# Tuning a nanobody against a DUF59 protein

Our target is a DUF59 domain-containing protein from Burkholderiaceae: MSVSTEQVQQALKGVKDPNTQIDFVSSKSVRNLKVNEGDISLDIVLGYPAKSQIDLIRQLVVSTIRELPGVKNVSVAITTDIVAHAVQRGVKLLDFELTKSI

Our starting nanobody, numbered sequentially along its chain, is: QVQLVESGGGLVQPGGRLRLSCAASGFTSSFILMQWYRQSPGTERELVAAILSKDGLTDYGDSVKGRFTISRDNAKTTVYLEMNSLKPEDTATYYCSAYGRFKMYWGRGTQVTVSS

Structure prediction before any mutation:
């Protein structure tokens, strides 16, 4: 039986990032999830400046997905994007930094 | 059915060392991730250390890096925390946690007090 996108999303909802204690779905970290007959690829976007954590997080996500029946290949790319909501408010983040520094 | 039981906590002087253990019972499959967290009164629970059971990759909280070491036994049902160079700010309840089969499990905690 082929694994579904919904099964992968539900599995990832059950695993919390050790560093934030928020699951990767609720934190909106899961991006570009693709599921094709047991071949799974996704991005994980972290909201903190991860360096040494990247390998652990990648393997945590891979191992979680592999507990699902019907999984063949899993590809996970990890990137960081610290604050996206500040960009939505124009240059507010930059302006905030200059203002609060004064 | 699943129980995580911490042991090895206690009172120690600054600069001292302790070794915590966490034993799993009621669940014989391997966990994916085993962890230590800690919490002081009035604070939020924070990561101390994490280890992947399969390949042994680790992660540490910034405040304990270089002083604490997480490890596990060959059966991957017991996790250890070796704490060296203990400081008063390490005083907390230390909780064992494990993740597997899409569930997170927690122990009841063990108290560590570092007092000068």
């Amino acid at each position: 039986m082929s694994v579904s996108t919904e099964q992968v999303q539900q599995a990832l909802k059950g695993v919390k990032d050790p560093n934030t204690q928020i699951d990767f779905v609720s934190s909106k970290s899961v991006r570009n999830l693709k599921v094709n007959e047991g071949d799974i690829s996704l991005d994980i976007v972290l909201g903190y400046p991860a360096k040494s954590q990247i390998d652990l997080i990648r393997q945590l996500v891979v191992s979680t997905i592999r507990e699902l029946p019907g999984v063949k290949n899993v590809s996970v790319a990890i990137t960081t994007d610290i604050v996206a909501h500040a960009v939505q408010r124009g240059v507010k983040l930059l302006d905030f930094e200059l203002t609060k520094s004064i | 059915q699943v129980q995580l039981v911490e042991s090895g906590g206690g009172l120690v002087q600054p600069g001292g060392r302790l070794r915590l253990s966490c034993a799993a019972s009621g669940f014989t499959s391997s966990f994916i991730l085993m962890q230590w967290y800690r919490q002081s009164p009035g604070t939020e629970r924070e990561l101390v250390a994490a280890i992947l059971s399969k390949d042994g990759l680790t992660d540490y909280g910034d405040s304990v890096k270089g002083r604490f070491t997480i490890s596990r036994d060959n059966a991957k049902t017991t996790v250890y925390l070796e704490m060296n160079s203990l400081k008063p700010e390490d005083t907390a309840t230390y909780y064992c946690s494990a993740y597997g089969r899409f569930k997170m499990y927690w122990g009841r905690g063990t108290q560590v007090t570092v007092s000068s």

Every structure and effect we discuss is a computed prediction, with no experiment to confirm it.

## Asp55Thr/Asp59Tyr

So, Asp55Thr/Asp59Tyr versus the starting design, our first reference: the mutant is predicted to bind far more weakly. Binder position 55 only grazes target Gln59 either way. Also in CDR2, Asp59 hydrogen-bonds to target Asn19; tyrosine gives that up, keeping target Gln53 and reaching Leu56. The binder's framework also loses its hold on target Gln21, so the bulky ring may be nudging the whole nanobody.

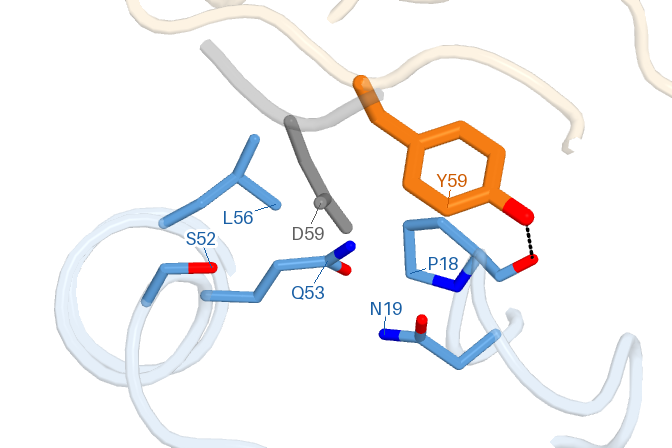
Here is Asp59Tyr, old side chain gray and new one orange, with target Asn19, Gln53 and Leu56 in blue. The close-ups each come from a single predicted structure, whose polar contacts are dashed; the text follows the consensus of the predictions, so the two can differ.

## Ile32Val

In this binder, Ile32Val sharply reduces predicted binding. Ile32, in CDR1, rests against Ser63 and Glu67 on a target helix. Valine is just one carbon smaller, yet the mutant cannot be placed reliably, which suggests that the fit depends on isoleucine's reach.

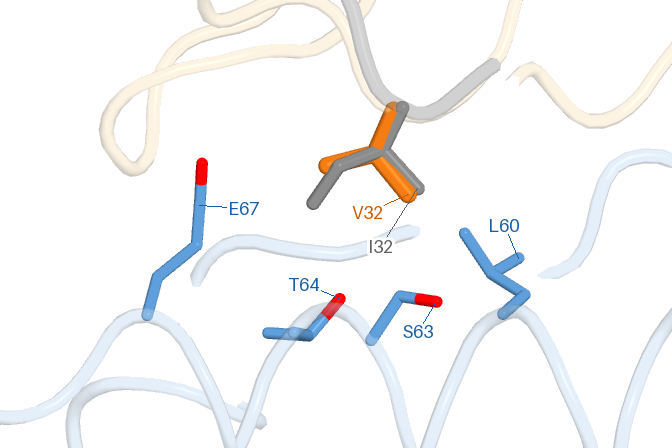
Ile32Val is laid onto the earlier pose, beside target Ser63 and Glu67.

## Leu57Ile/Phe102Tyr

In this model, Leu57Ile/Phe102Tyr appears to leave the nanobody much worse at binding. Leu57, in CDR2, lies against target Asp55 and Gln59, while Phe102, in CDR3, nestles among target Ala11, Thr64, Glu67 and Leu68. No convincing complex survives. Tyrosine's hydroxyl may be unwelcome in that partly greasy niche, but either swap could be responsible.

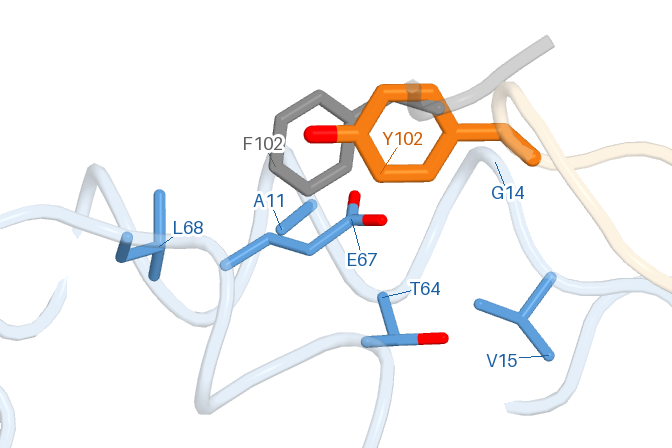
We see Phe102Tyr with target Ala11, Thr64, Glu67 and Leu68.

## Ser29Gly

Introduce Ser29Gly and what you get is an improvement in predicted binding. Neither residue at this CDR1 position keeps in touch with the target, so contacts don't explain it. Perhaps glycine lets the loop settle more comfortably. This mutant becomes the reference.

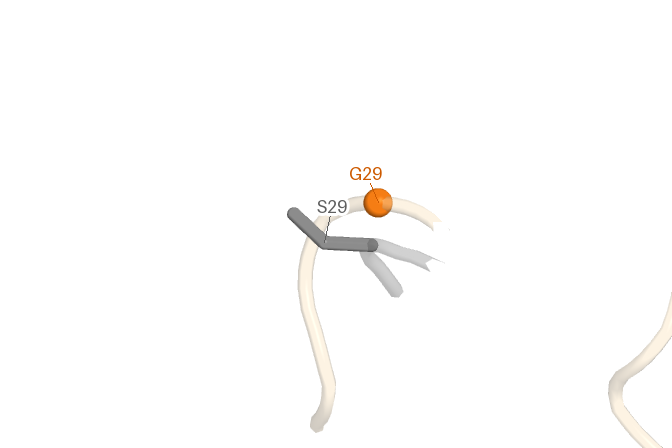
Ser29Gly appears with no target residue close enough to draw.

## Leu33Pro/Asp59Ser

For Leu33Pro/Asp59Ser, the computed verdict is a badly impaired binder. Leu33, in CDR1, covers target Leu56 and Leu60, and binder Asp59 bonds to target Asn19. After the swaps, the binding mode is uncertain. Proline could distort the backbone and serine could fall short of its partner; we can't separate the two.

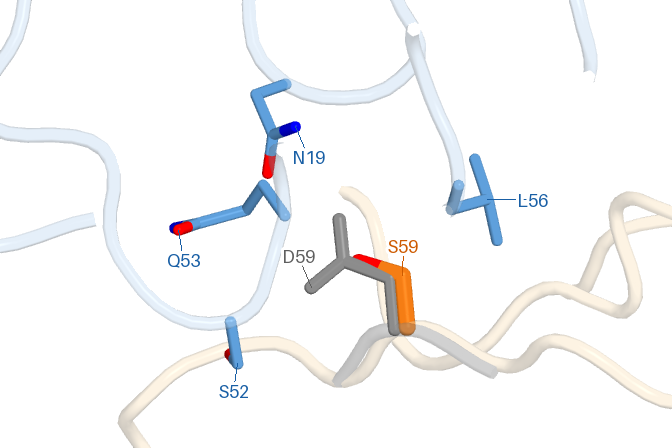
Asp59Ser is overlaid on the earlier pose, near target Asn19 and Gln53.

## Asp55Asn

With Asp55Asn, predicted engagement of the target stays about the same. In the current reference, binder Asp55 hydrogen-bonds to target Gln59, and asparagine does likewise, so the charge seems dispensable. Nearby, binder Leu57 slides from target Gln59 to Leu56. We keep aspartate.

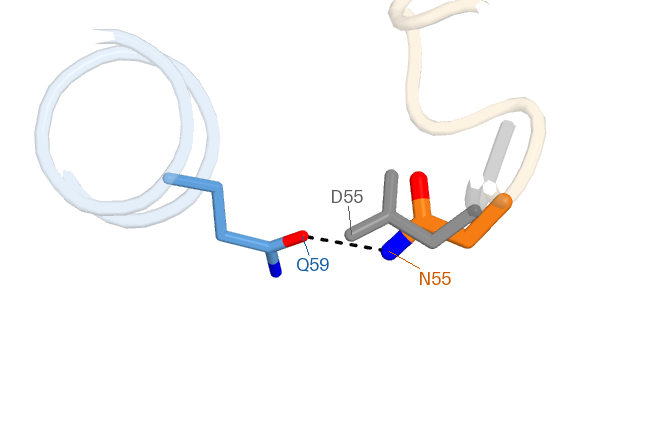
Asp55Asn is shown beside target Gln59.

## Ile32Asn/Leu52Ile/Leu57Ser

So, Ile32Asn/Leu52Ile/Leu57Ser versus the reference: the mutant is expected to bind more weakly. It also sits differently. Binder Asn32 keeps isoleucine's neighbours and adds a hydrogen bond to target Ser63. But CDR2 position 52 leaves target Leu56, Gln59 and Leu60 for Val62, Ser63 and Arg66, and binder Ser57 finds no lasting partner. The new bond apparently cannot repay the loss of the original packing.

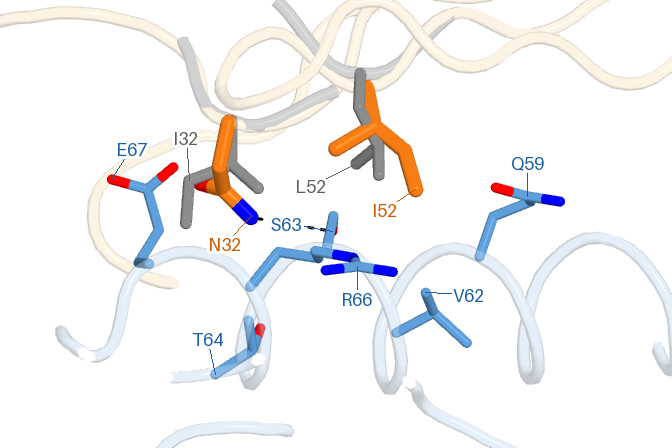
Leu52Ile and Ile32Asn appear with target Val62, Ser63, Arg66 and Glu67, the old binder laid onto the new pose.

## Leu57Tyr/Arg101Lys/Phe102Tyr

In this binder, Leu57Tyr/Arg101Lys/Phe102Tyr greatly reduces modelled binding. We get no trustworthy placement. Binder Arg101 bonds to target Glu67 through its backbone, which lysine could also offer. Suspicion therefore falls on the tyrosines, one adding bulk beside target Asp55 and the other adding a hydroxyl near target Leu68.

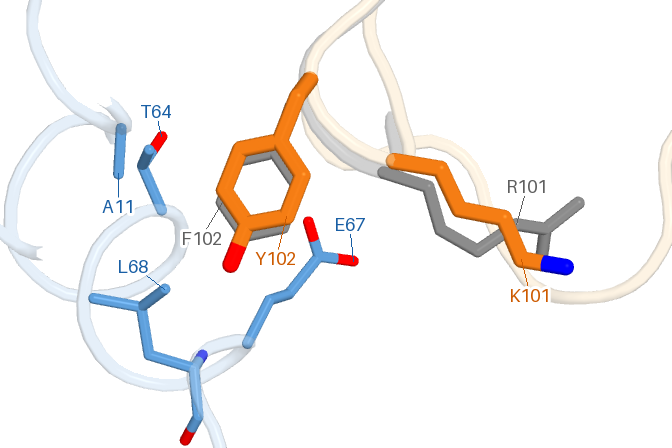
Phe102Tyr and Arg101Lys are set on the earlier pose, with target Ala11, Thr64, Glu67 and Leu68.

## Leu52Met/Leu57Trp/Tyr99Leu

In this model, Leu52Met/Leu57Trp/Tyr99Leu appears to leave the nanobody far worse at binding. Tyr99, in CDR3, spans target Gly14, Val15, Leu60 and Thr64, and leucine may be too small to bridge them. Both CDR2 leucines facing the target helix change too, so the failure to dock convincingly has several possible causes.

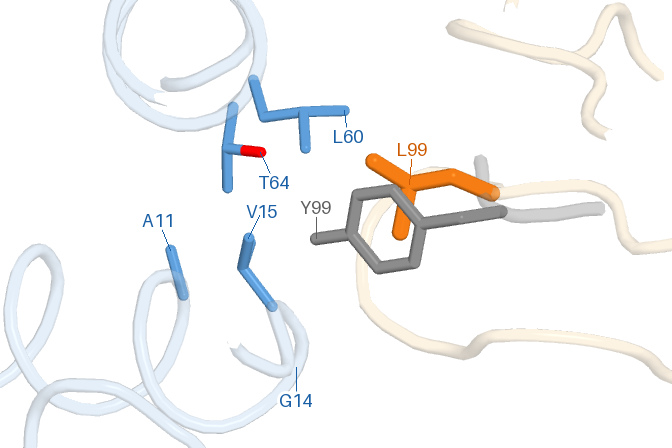
Here is Tyr99Leu among target Gly14, Val15, Leu60 and Thr64.

## Thr58Ser/Arg101Gly

Introduce Thr58Ser/Arg101Gly and you get better predicted binding. Binder position 58 still just brushes target Leu56, and Gly101 keeps the backbone bond to target Glu67. The changes show up in their surroundings: binder Asp59 trades its bond with target Asn19 for one with Ser52, and binder Leu57 shifts from target Gln59 to Leu56. That resettling of CDR2 may be the benefit. Both swaps enter the reference.

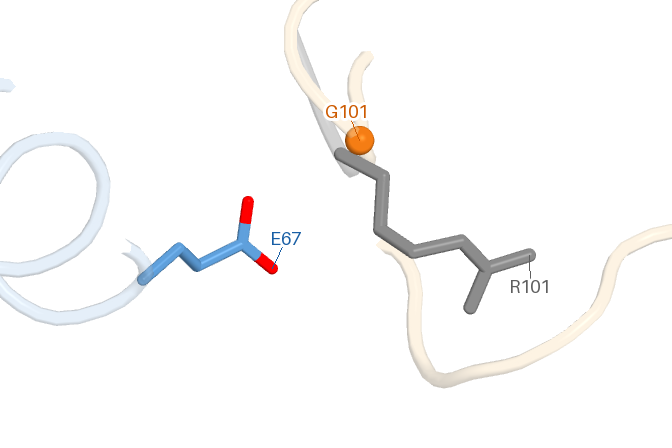
Arg101Gly is drawn with target Glu67.

## Ser58Thr/Phe102Gly

For Ser58Thr/Phe102Gly, the predicted verdict is a severely impaired binder, with no dependable pose. Threonine merely restores a residue that earlier references tolerated at the edge of the interface. The likelier cause is glycine, which removes the ring between target Ala11 and Leu68.

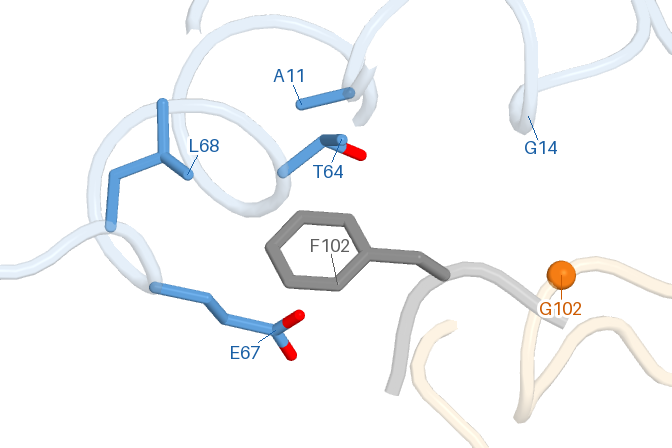
We see Phe102Gly with target Ala11, Thr64, Glu67 and Leu68.

## Phe102Asp

With Phe102Asp, computed engagement of the target falls steeply. The nanobody no longer finds a clear seat, and this time a single swap is responsible. Aspartate would bring a negative charge next to target Glu67 while offering little to nonpolar Ala11 and Leu68, probably a poor match on both counts.

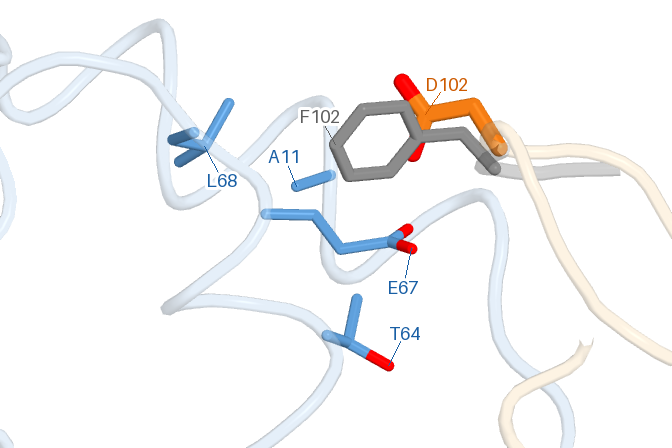
Phe102Asp is laid onto the earlier pose, near target Ala11, Glu67 and Leu68.

## Phe102Leu

So, Phe102Leu versus the reference: the mutant is predicted to bind more weakly, though the drop is milder than with aspartate. Leucine still meets target Ala11 and makes a backbone bond to Glu67, but loses the packing against target Thr64, Glu67 and Leu68. Binder Leu33 and Asp59 also lose some packing. Greasiness seems to do part of the job, with the broad ring needed for the rest.

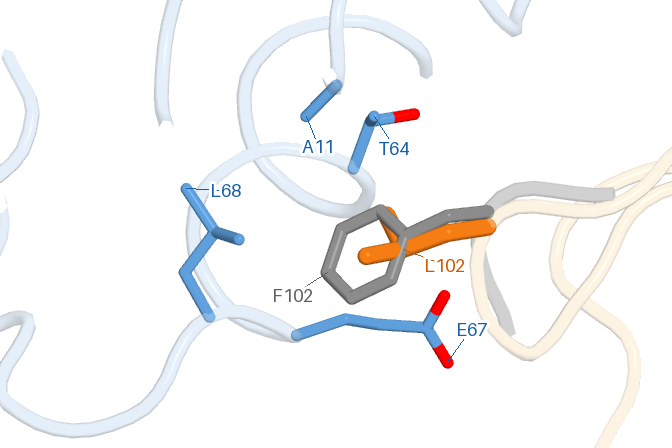
Phe102Leu appears with target Ala11, Thr64, Glu67 and Leu68, the old binder laid onto the new pose.

## Leu33His

In this binder, Leu33His drastically reduces predicted binding. The reference presses leucine against target Leu56 and Leu60, hydrocarbon on hydrocarbon. With histidine, no reliable arrangement emerges, plausibly because a rigid, polar ring is costly to bury there.

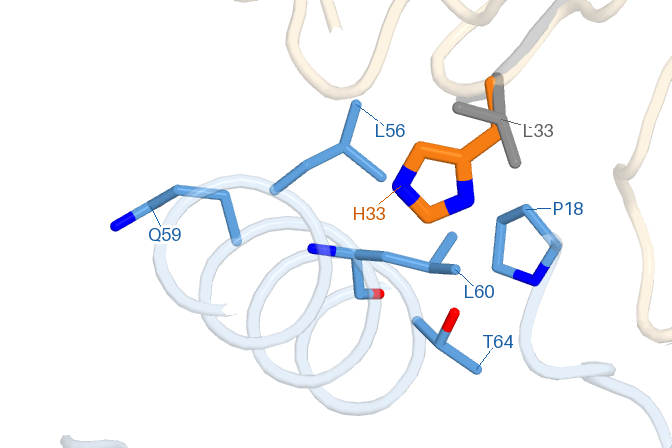
Leu33His is overlaid on the earlier pose, beside target Leu56 and Leu60.

## Ile32Leu/Leu57Glu

In this model, Ile32Leu/Leu57Glu appears to leave the nanobody much worse at binding, and its position is unresolved. Binder Leu57 lies against target Asp55 and Leu56, so glutamate would put acid beside acid. Leucine at binder position 32 keeps the size but moves the branch, which may spoil the fit at target Ser63. Either could matter.

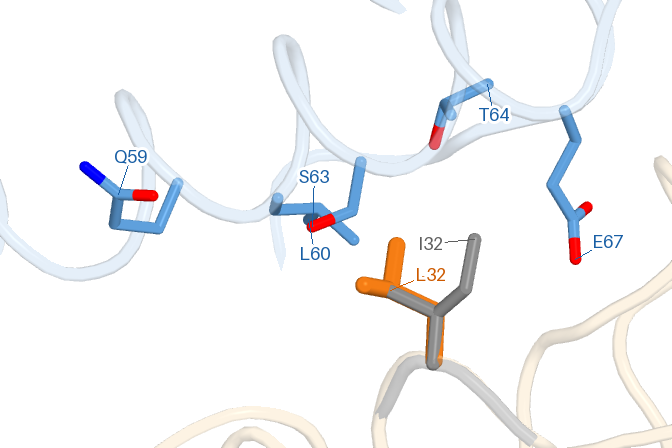
Ile32Leu is set on the earlier pose, with target Ser63 and Glu67.

## Ser53Val/Gly101Arg/Met104Ser

Introduce Ser53Val/Gly101Arg/Met104Ser and what you get is a gain in predicted binding. Binder position 53 has no steady partner before or after, the returning Arg101 keeps the backbone bond to target Glu67, and Ser104 gives up methionine's contact with target Lys16. None of that explains the gain. A new hydrogen bond from binder framework Lys65 to target Ser52 may contribute. All three swaps join the reference.

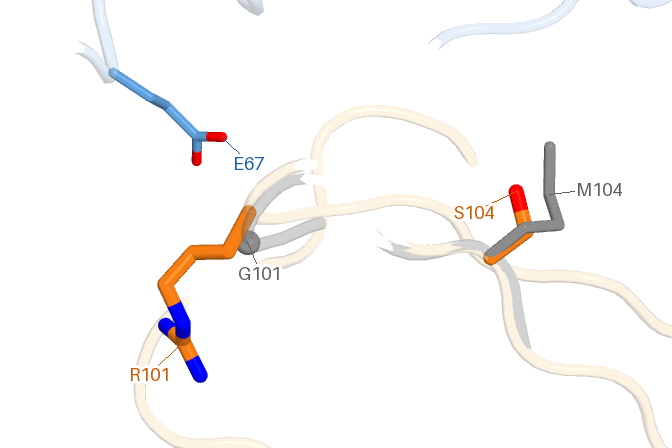
Gly101Arg and Met104Ser appear with target Glu67, the old binder laid onto the new pose.

## Leu52Phe/Asp55Gln/Leu57Phe

For Leu52Phe/Asp55Gln/Leu57Phe, the computed verdict is an impaired binder. Binder Phe52 still meets target Leu56, Gln59 and Leu60, and Phe57 still meets target Asp55, while Gln55 skims target Ser63. Binder Asp59, however, lets go of target Ser52, which picks up a bond from binder Asp62. The larger rings may push CDR2 out of its preferred position.

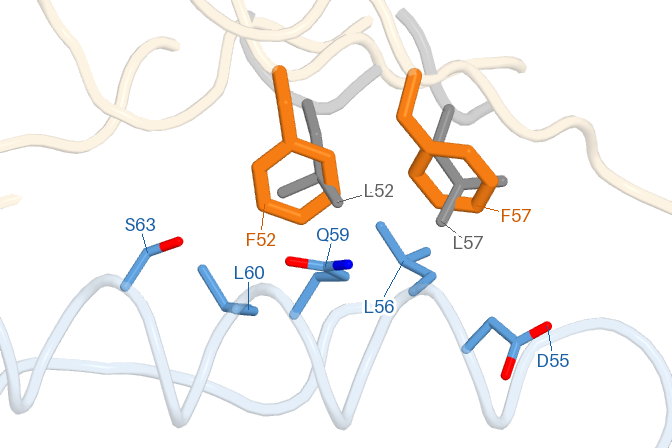
Here are Leu52Phe and Leu57Phe with target Asp55, Leu56, Gln59 and Leu60.

## Ile32Asp/Tyr99Met/Gly100His

With Ile32Asp/Tyr99Met/Gly100His, predicted engagement wanes dramatically, leaving no credible pose. Binder Asp32 would face the like charge of target Glu67. Methionine lacks the ring of binder Tyr99 and the hydroxyl, at a position that now hydrogen-bonds to target Thr64. And histidine adds bulk where binder Gly100 only grazes target Glu67. Any of these could contribute.

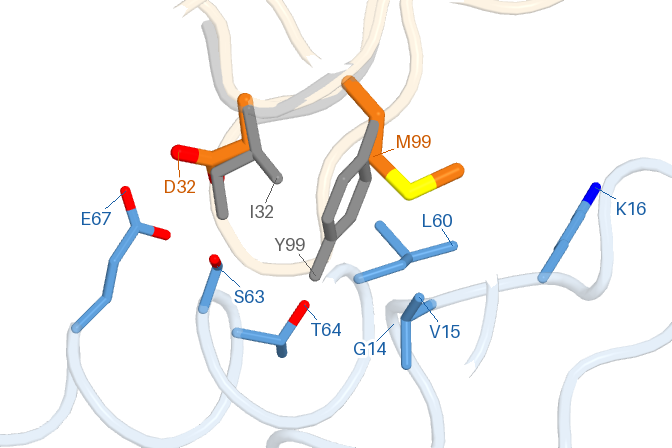
Tyr99Met and Ile32Asp are laid onto the earlier pose, with target Val15, Leu60, Thr64 and Glu67.

## Ser29Gly/Ser53Val/Thr58Ser/Met104Ser

These are the net swaps in our best design overall. It has a confidently modelled interface and is predicted to bind far better than the start.

Its sequence is: QVQLVESGGGLVQPGGRLRLSCAASGFTGSFILMQWYRQSPGTERELVAAILVKDGLSDYGDSVKGRFTISRDNAKTTVYLEMNSLKPEDTATYYCSAYGRFKSYWGRGTQVTVSS

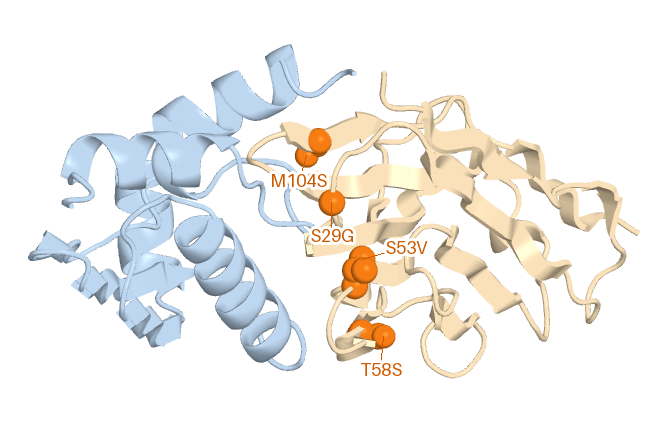
The whole final complex shows the target in pale blue and the binder in pale orange, with side chains that differ from the start as orange spheres.

## What this target wants

The predictions favor keeping a closely fitted, largely nonpolar face against the target's helices. On the binder, that means Ile32 against target Ser63 and Glu67, Leu33 and Leu52 over target Leu56 and Leu60, and Leu57 beside target Asp55. CDR3 supplies the rings: Tyr99 reaching from target Val15 to Thr64, and Phe102 between target Ala11 and Leu68. Single swaps support the choices at binder positions 32, 33 and 102; the others rest on combined mutants.

Around that core, the favored design makes hydrogen bonds from binder Tyr37 to target Pro18 and Gln21, from binder Asp59 and Lys65 to target Ser52, and from the backbone of binder position 101, where arginine and glycine both serve, to target Glu67.

The predictions argue against shrinking the core side chains, making them polar or charged, or crowding CDR2 with aromatic rings. They favor looking for gains at the margins, among side chains that touch the target little or not at all.